# Engineering a nanobody against a Gordonia DnaB-like protein

The target is a DNA helicase DnaB-like N-terminal domain-containing protein from Gordonia, possibly a single domain of it. Its binding site combines largely hydrophobic helical surfaces with adjoining loops.

Target sequence: MSATLTVSLLAATFDASPGMIVSALTLVTPEDVRLLDAPTAECLDMVLAMAKNGDQPAPVLLNAELMRHGLYSGHRGELVKNRVLDAVTTAVPGVRVFEYASAVLAEVVRARMISAADAIAERARDGAEADAWQTFIREGAAVRMLWERLCAARGVAA

Starting nanobody sequence: QVQLVESGGGLVQAGGSLRLSCAASGFTFAANVHAWYRQAPGKQRELVAAILDDWLQGYADFVKGRFTISRGNAKNTVYLQMNSLSVEDTAVYYCATVLFKPGRGSRRYWGQGTQVTVSS

Here is the predicted structure of the unmutated complex.
Amino acid sequence: MSATLTVSLLAATFDASPGMIVSALTLVTPEDVRLLDAPTAECLDMVLAMAKNGDQPAPVLLNAELMRHGLYSGHRGELVKNRVLDAVTTAVPGVRVFEYASAVLAEVVRARMISAADAIAERARDGAEADAWQTFIREGAAVRMLWERLCAARGVAA
Amino acid sequence: QVQLVESGGGLVQAGGSLRLSCAASGFTFAANVHAWYRQAPGKQRELVAAILDDWLQGYADFVKGRFTISRGNAKNTVYLQMNSLSVEDTAVYYCATVLFKPGRGSRRYWGQGTQVTVSS
Repeated sequence: MSATLTVSLLAATFDASPGMIVSALTLVTPEDVRLLDAPTAECLDMVLAMAKNGDQPAPVLLNAELMRHGLYSGHRGELVKNRVLDAVTTAVPGVRVFEYASAVLAEVVRARMISAADAIAERARDGAEADAWQTFIREGAAVRMLWERLCAARGVAA
Repeated sequence: QVQLVESGGGLVQAGGSLRLSCAASGFTFAANVHAWYRQAPGKQRELVAAILDDWLQGYADFVKGRFTISRGNAKNTVYLQMNSLSVEDTAVYYCATVLFKPGRGSRRYWGQGTQVTVSS
């Protein structure tokens, strides 16, 4: 029954107001989550769309929307189904949605740092000198932006 | 008042079958998540199966293929059909329902549990 942080974030949205959901998923976007957990990010895309319309994404309503949009079909759809079931069986109070968003963002930062390091190393080994330098700058800037978002979420200086 | 009442537990030989039932009252049955959990002595309570509707149900890896969760909305009852039982399935089985109330938090409600004992 141990839910991942991404699934726990999804579970928290079932109990949060639409306004809280939009705020939390601005702090850590579904695209950020996709780096860690693409099936859960798919669920969060729908949750965010519902919340932006003022709709509470209760599990029954989320389930209906995912089915209506064909997001349960195929192998990927089975993974989406599993994430919904995992989230609905995880009891997470909605008031903690920002805590889980911050925790997920921290994992995103770590994953992005690793991805950046890999890209930098590859370009440095095989790329033209100028391309390697530009990769270093671009990847560093991307990681810095995520780091600043995480510090803001925690109320600390970057 | 949310009430969940399990039945159908008992003693069964390894390889045998058992069907658990959970009668629910005090809430809108069809709009909520229903699940079966189990707890063996000295272990944490663990999810066995969950159902949201007829086309969205799931199973823990250790029971997939042997157990089937279903529901009868007209009877406000959730079922667990347990086949090919082994000694490792011996546990107290609990029915659970998760109610989602916006702004009030989600609440998990439990039945009293029903003992399943599988003899070798």

Numbering is sequential along each chain and follows no antibody scheme. All structures and outcomes here are computational predictions, and real binding may differ.

The starting nanobody places CDR2 against the target's Asn63, Met67, Tyr72, Lys81 and Leu85, while CDR3 reaches Phe14, Asp15, Pro59, Val88 and Thr89. Each variant is made from, and compared with, the best design so far, called the baseline.

## Variant 1: G58A

Gly58 in CDR2 lightly touches the target's Leu85. Adding a methyl group is predicted to be severely damaging, and no reliable binding pose emerges. The position may lack room for a side chain, or need a backbone conformation that favors glycine.

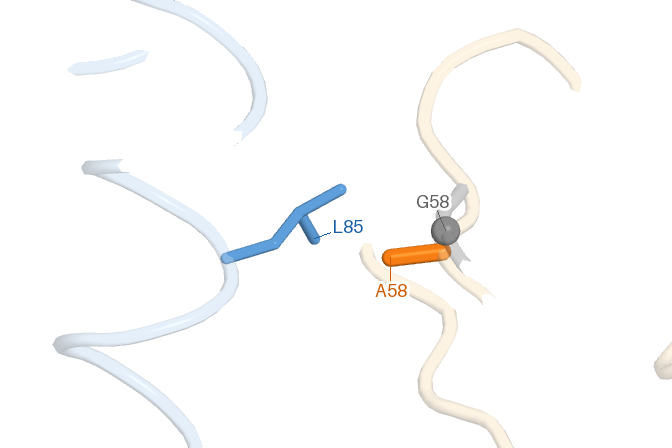
G58A beside the target's Leu85, with the old residue in gray, the new one in orange and target residues in blue. Here and below, any dashes link polar atoms that lie close in one sampled model; a bond that most other predictions lack is treated as absent in the text.

## Variant 2: L52F, G103K, S106A

Leu52 in CDR2 rests against the target's Asn63. In CDR3, Gly103 grazes the target's Asp15, to which the backbone of Ser106 makes a hydrogen bond. Predicted binding is much weaker, and the nanobody's placement becomes uncertain. Crowding by phenylalanine is plausible, but this combination cannot single out a cause.

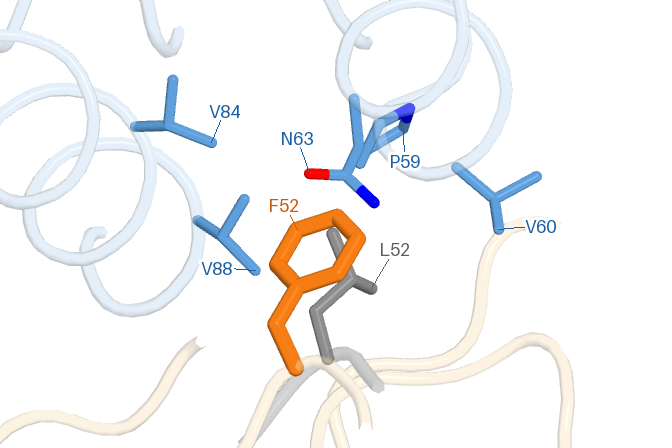
L52F with the target's Pro59, Val60, Asn63, Val84 and Val88.

## Variant 3: N32V, K101A, R104K

Asn32 in CDR1 brushes the target's Val60, while Lys101 and Arg104 in CDR3 just reach its Asp15. The combination is predicted to be neutral, so the baseline stands. Val32 has no stable target contact, and Ala101 and Lys104 remain peripheral. Elsewhere, the nanobody's Ala31 gains packing against target Val60, and its Leu47 loses packing against target Thr89. The replaced side chains probably contribute little.

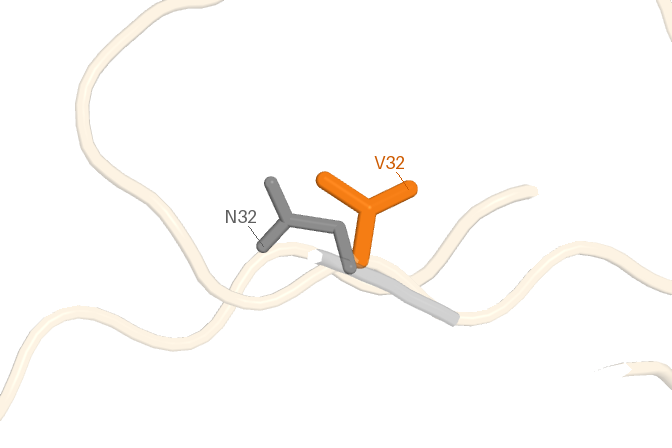
N32V, with no target residue near enough to be drawn.

## Variant 4: L56W

Leu56 in CDR2 nestles among the target's Asn63, Lys81 and Leu85. Tryptophan is predicted to diminish binding sharply, leaving no well-defined complex. Its indole ring is probably too large for the space leucine occupies.

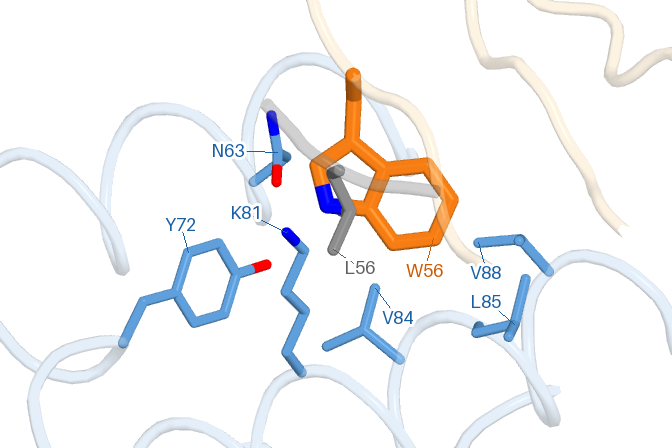
L56W among target residues including Asn63, Lys81, Val84 and Leu85.

## Variant 5: A31Y

Ala31 in CDR1 makes glancing contact with the target's Val60. The mutation is predicted to be tolerated, with no advantage, and is not kept. Tyr31 does pack against Val60, which suggests that covering this spot adds little.

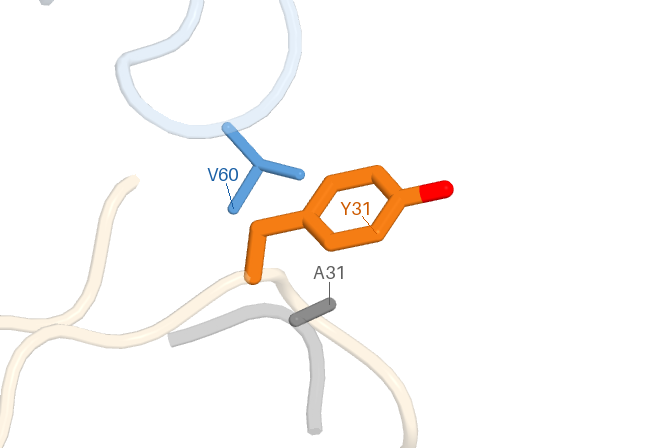
A31Y next to the target's Val60.

## Variant 6: L52D

Aspartate replaces the CDR2 leucine that lies against the target's Asn63. This is predicted to be strongly deleterious, and the nanobody cannot be placed with confidence. A likely reason is the cost of stripping water from a carboxylate near the target's nonpolar Pro59 and Val60.

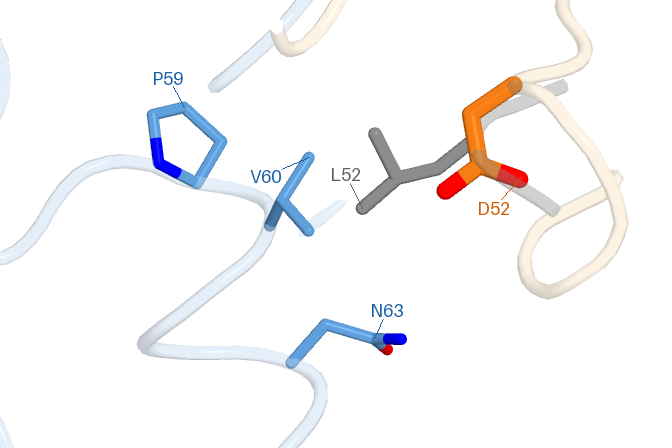
L52D with the target's Pro59, Val60 and Asn63.

## Variant 7: L52E

The same leucine, packed against target Asn63, now becomes glutamate. Predicted binding is far weaker, again without a dependable pose. An extra methylene does not rescue the acid, suggesting that charge or lost hydrophobic packing matters more than reach.

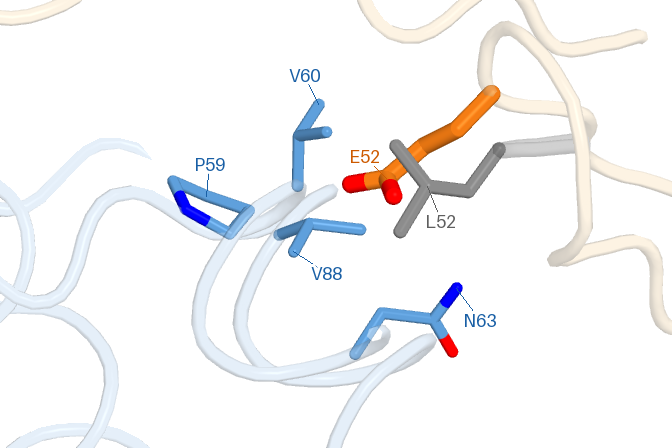
L52E with the target's Pro59, Val60, Asn63 and Val88.

## Variant 8: K101R

Lys101 in CDR3 only skims the target's Asp15. Arginine is predicted to be beneficial, and this variant becomes the baseline. Arg101 also makes little contact with Asp15, and the framework's Leu47 loses its packing against target Thr89. The guanidinium group might suit the nearby acid, but the contacts do not explain the gain.

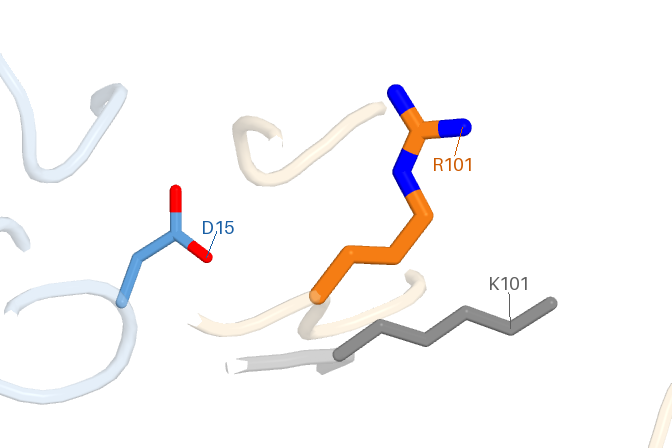
K101R near the target's Asp15.

## Variant 9: P102N

Pro102 in CDR3 leans on the target's Gln56. The change is predicted to be neutral and is not carried forward. Asn102 merely brushes target Asp15 and Gln56, so neither proline's packing nor its rigidity seems essential in this baseline.

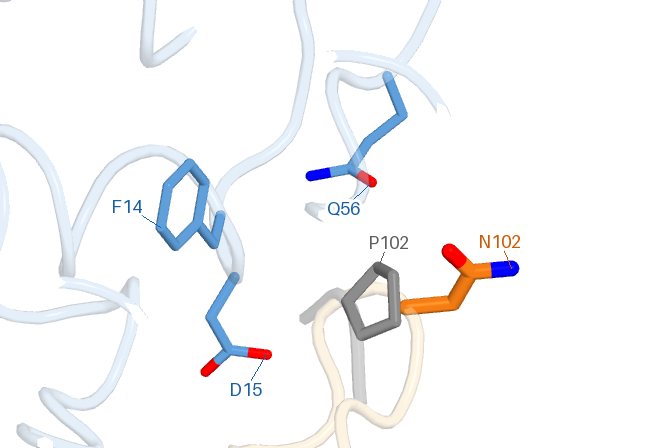
P102N with the target's Phe14, Asp15 and Gln56.

## Variant 10: D53S, G103R, R104N

Asp53 in CDR2 hydrogen-bonds to the target's Asn63. In CDR3, Gly103 now shares a backbone-to-backbone hydrogen bond with target Asp15, while Arg104 has no consistent partner. Together the mutations are predicted to diminish binding. Both hydrogen bonds disappear, although the nanobody's Leu47 regains its packing against target Thr89. Either loss could contribute, as could reduced loop flexibility without glycine.

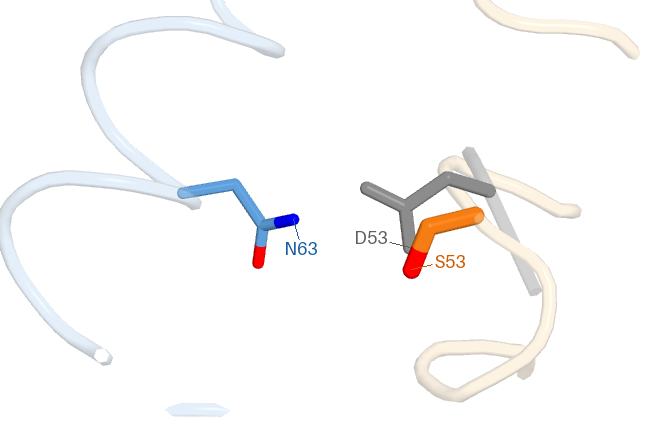
D53S beside the target's Asn63.

## Variant 11: L56H, R101Y, R108Y

Leu56 in CDR2 contacts the target's Asn63, Lys81 and Leu85. In CDR3, Arg101 grazes target Asp15, and Arg108 hydrogen-bonds to the backbone of target Thr89. The set is predicted to be highly damaging and yields no trustworthy pose. A polar ring may fit poorly at position 56, but its effect cannot be separated from the loss of both arginines.

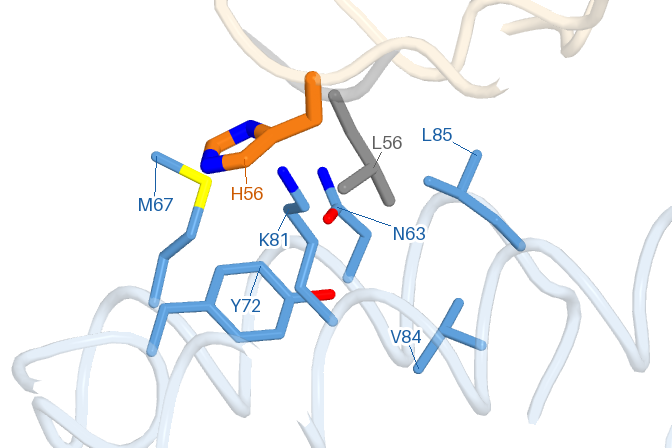
L56H among target residues including Asn63, Lys81, Val84 and Leu85.

## Variant 12: G58A

Gly58, still in light contact with the target's Leu85, becomes alanine in the baseline that carries Arg101. Predicted binding is much weaker, and the pose is unresolved. The same result in two backgrounds points to a local constraint in CDR2.

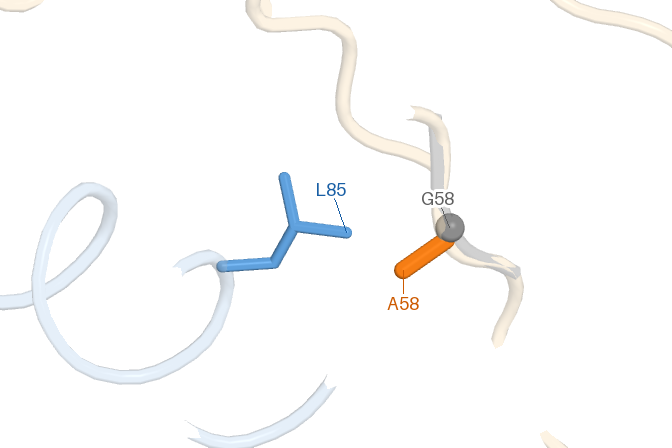
G58A with the target's Leu85.

## Variant 13: Q57W, G58F, F100V

Gln57 and Gly58 in CDR2 both skim the target's Leu85, and Phe100 in CDR3 sits against its Phe14, Pro59 and Val88. These mutations are predicted to be severely deleterious, with no convincing complex formed. Since even alanine is disfavored at position 58, phenylalanine there is a reasonable suspect. Val100 may also underfill its hydrophobic site, though no mutation is isolated here.

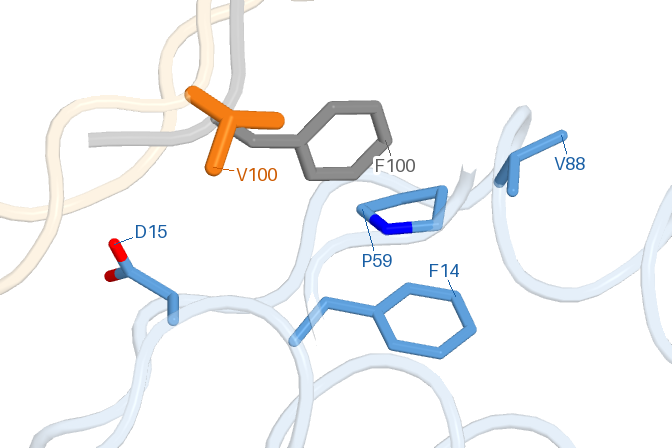
F100V with the target's Phe14, Asp15, Pro59 and Val88.

## Variant 14: F100Y

This mutation adds a hydroxyl to the CDR3 ring that contacts the target's Phe14, Pro59 and Val88. It is predicted to be tolerated, leaving the baseline unchanged. Tyr100 preserves the packing and adds a hydrogen bond to the backbone of Val88. That bond may only repay the cost of removing the hydroxyl from water.

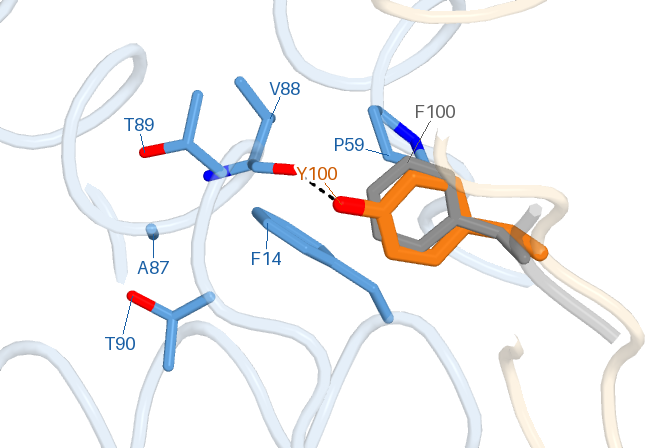
F100Y among target residues including Phe14, Pro59 and Val88.

## Variant 15: S106A

Ser106 in CDR3 packs against the target's Ala91 and hydrogen-bonds through its backbone to target Asp15. Alanine is predicted to boost binding greatly and joins the baseline.

Ala106 keeps both interactions and also packs against Asp15, as does the nanobody's Pro102, while its Leu56 no longer packs against target Asn63. A backbone hydrogen bond needs no serine hydroxyl, and removing that polar group probably lets the loop fit more snugly. In hindsight, the damage in variant 2 likely arises from L52F, G103K or both.

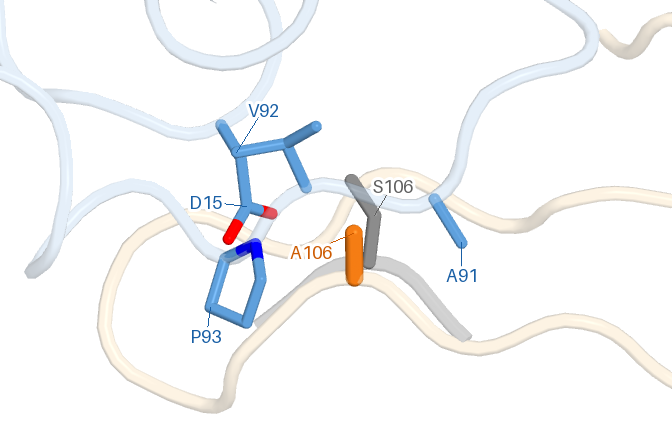
S106A with the target's Asp15, Ala91, Val92 and Pro93.

## Variant 16: H34M, D53T, W55T

His34 in CDR1 has no persistent target contact. In CDR2, Asp53 and Trp55 both hydrogen-bond to the target's Asn63, and Trp55 also covers Asn63, Met67 and Tyr72. The combination is predicted to be advantageous, and all three mutations are kept.

Met34 stays clear of the target, Thr53 just reaches Asn63, and Thr55 only brushes Met67. These sparser contacts do not account for the improvement. The mutations might favor a better loop conformation, but none can be credited individually.

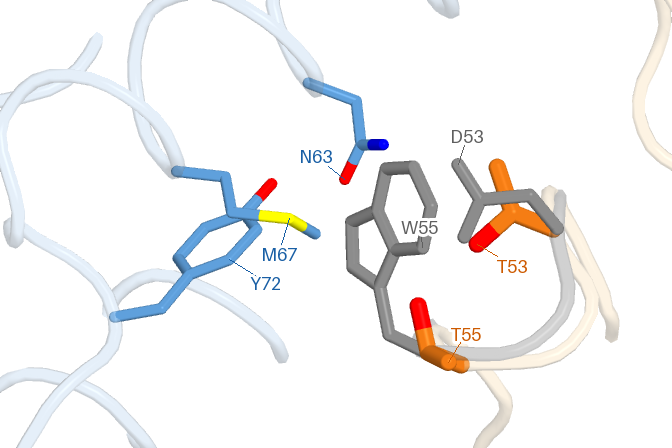
W55T and D53T with the target's Asn63, Met67 and Tyr72.

## Variant 17: F100W

Phe100 in CDR3 lies against the target's Phe14, Pro59 and Val88. With tryptophan, predicted binding is far weaker, so phenylalanine stays. Trp100 retains those contacts, packs against target Asp15 and hydrogen-bonds to the backbone of target Ala11. However, the nanobody's Arg101 loses a backbone hydrogen bond to Asp15, and Pro102 loses its packing there. The larger ring seems to gain contacts by disturbing the rest of the loop.

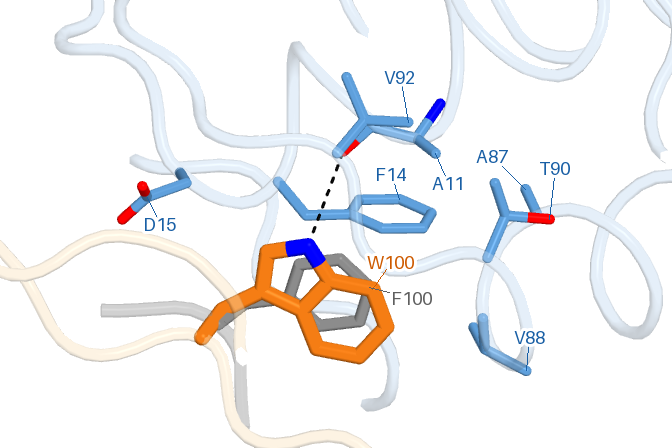
F100W among target residues including Ala11, Phe14, Asp15 and Val88.

## The resulting design

Variant 16 is the best overall. It carries H34M, D53T, W55T, K101R and S106A, has a confidently modelled interface, and is predicted to bind much more strongly than the starting nanobody.

Final sequence: QVQLVESGGGLVQAGGSLRLSCAASGFTFAANVMAWYRQAPGKQRELVAAILTDTLQGYADFVKGRFTISRGNAKNTVYLQMNSLSVEDTAVYYCATVLFRPGRGARRYWGQGTQVTVSS

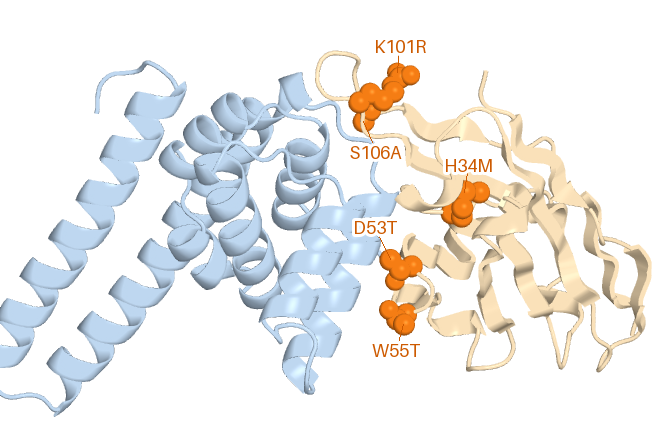
The final complex, with the target in pale blue, the nanobody in pale orange and side chains that differ from the start as orange spheres.

## What this target wants from a binder

The predictions favor closely fitted hydrophobic side chains. In CDR2, Leu52 meets the target's Pro59 and Val60, and Leu56 meets its Lys81, Val84 and Leu85. In CDR3, phenylalanine or tyrosine at position 100 suits the target's Phe14, Pro59 and Val88. The nanobody's Val33 and Val98, neither of them varied, add packing around target Val88, Thr89 and Ala91.

Polar anchoring comes from CDR3: the backbones of Arg101 and Ala106 hydrogen-bond to the target's Asp15, and Arg108 bonds to the backbone of its Thr89. Arginine is preferred at position 101 and a small, nonpolar alanine at 106. Threonines can serve at 53 and 55, at least alongside Met34.

The predictions argue for keeping glycine at nanobody position 58, and for avoiding acids at 52 and tryptophan at 56 or 100. Added contacts alone are a poor guide, especially when they cost CDR3 its hold on the target's Asp15.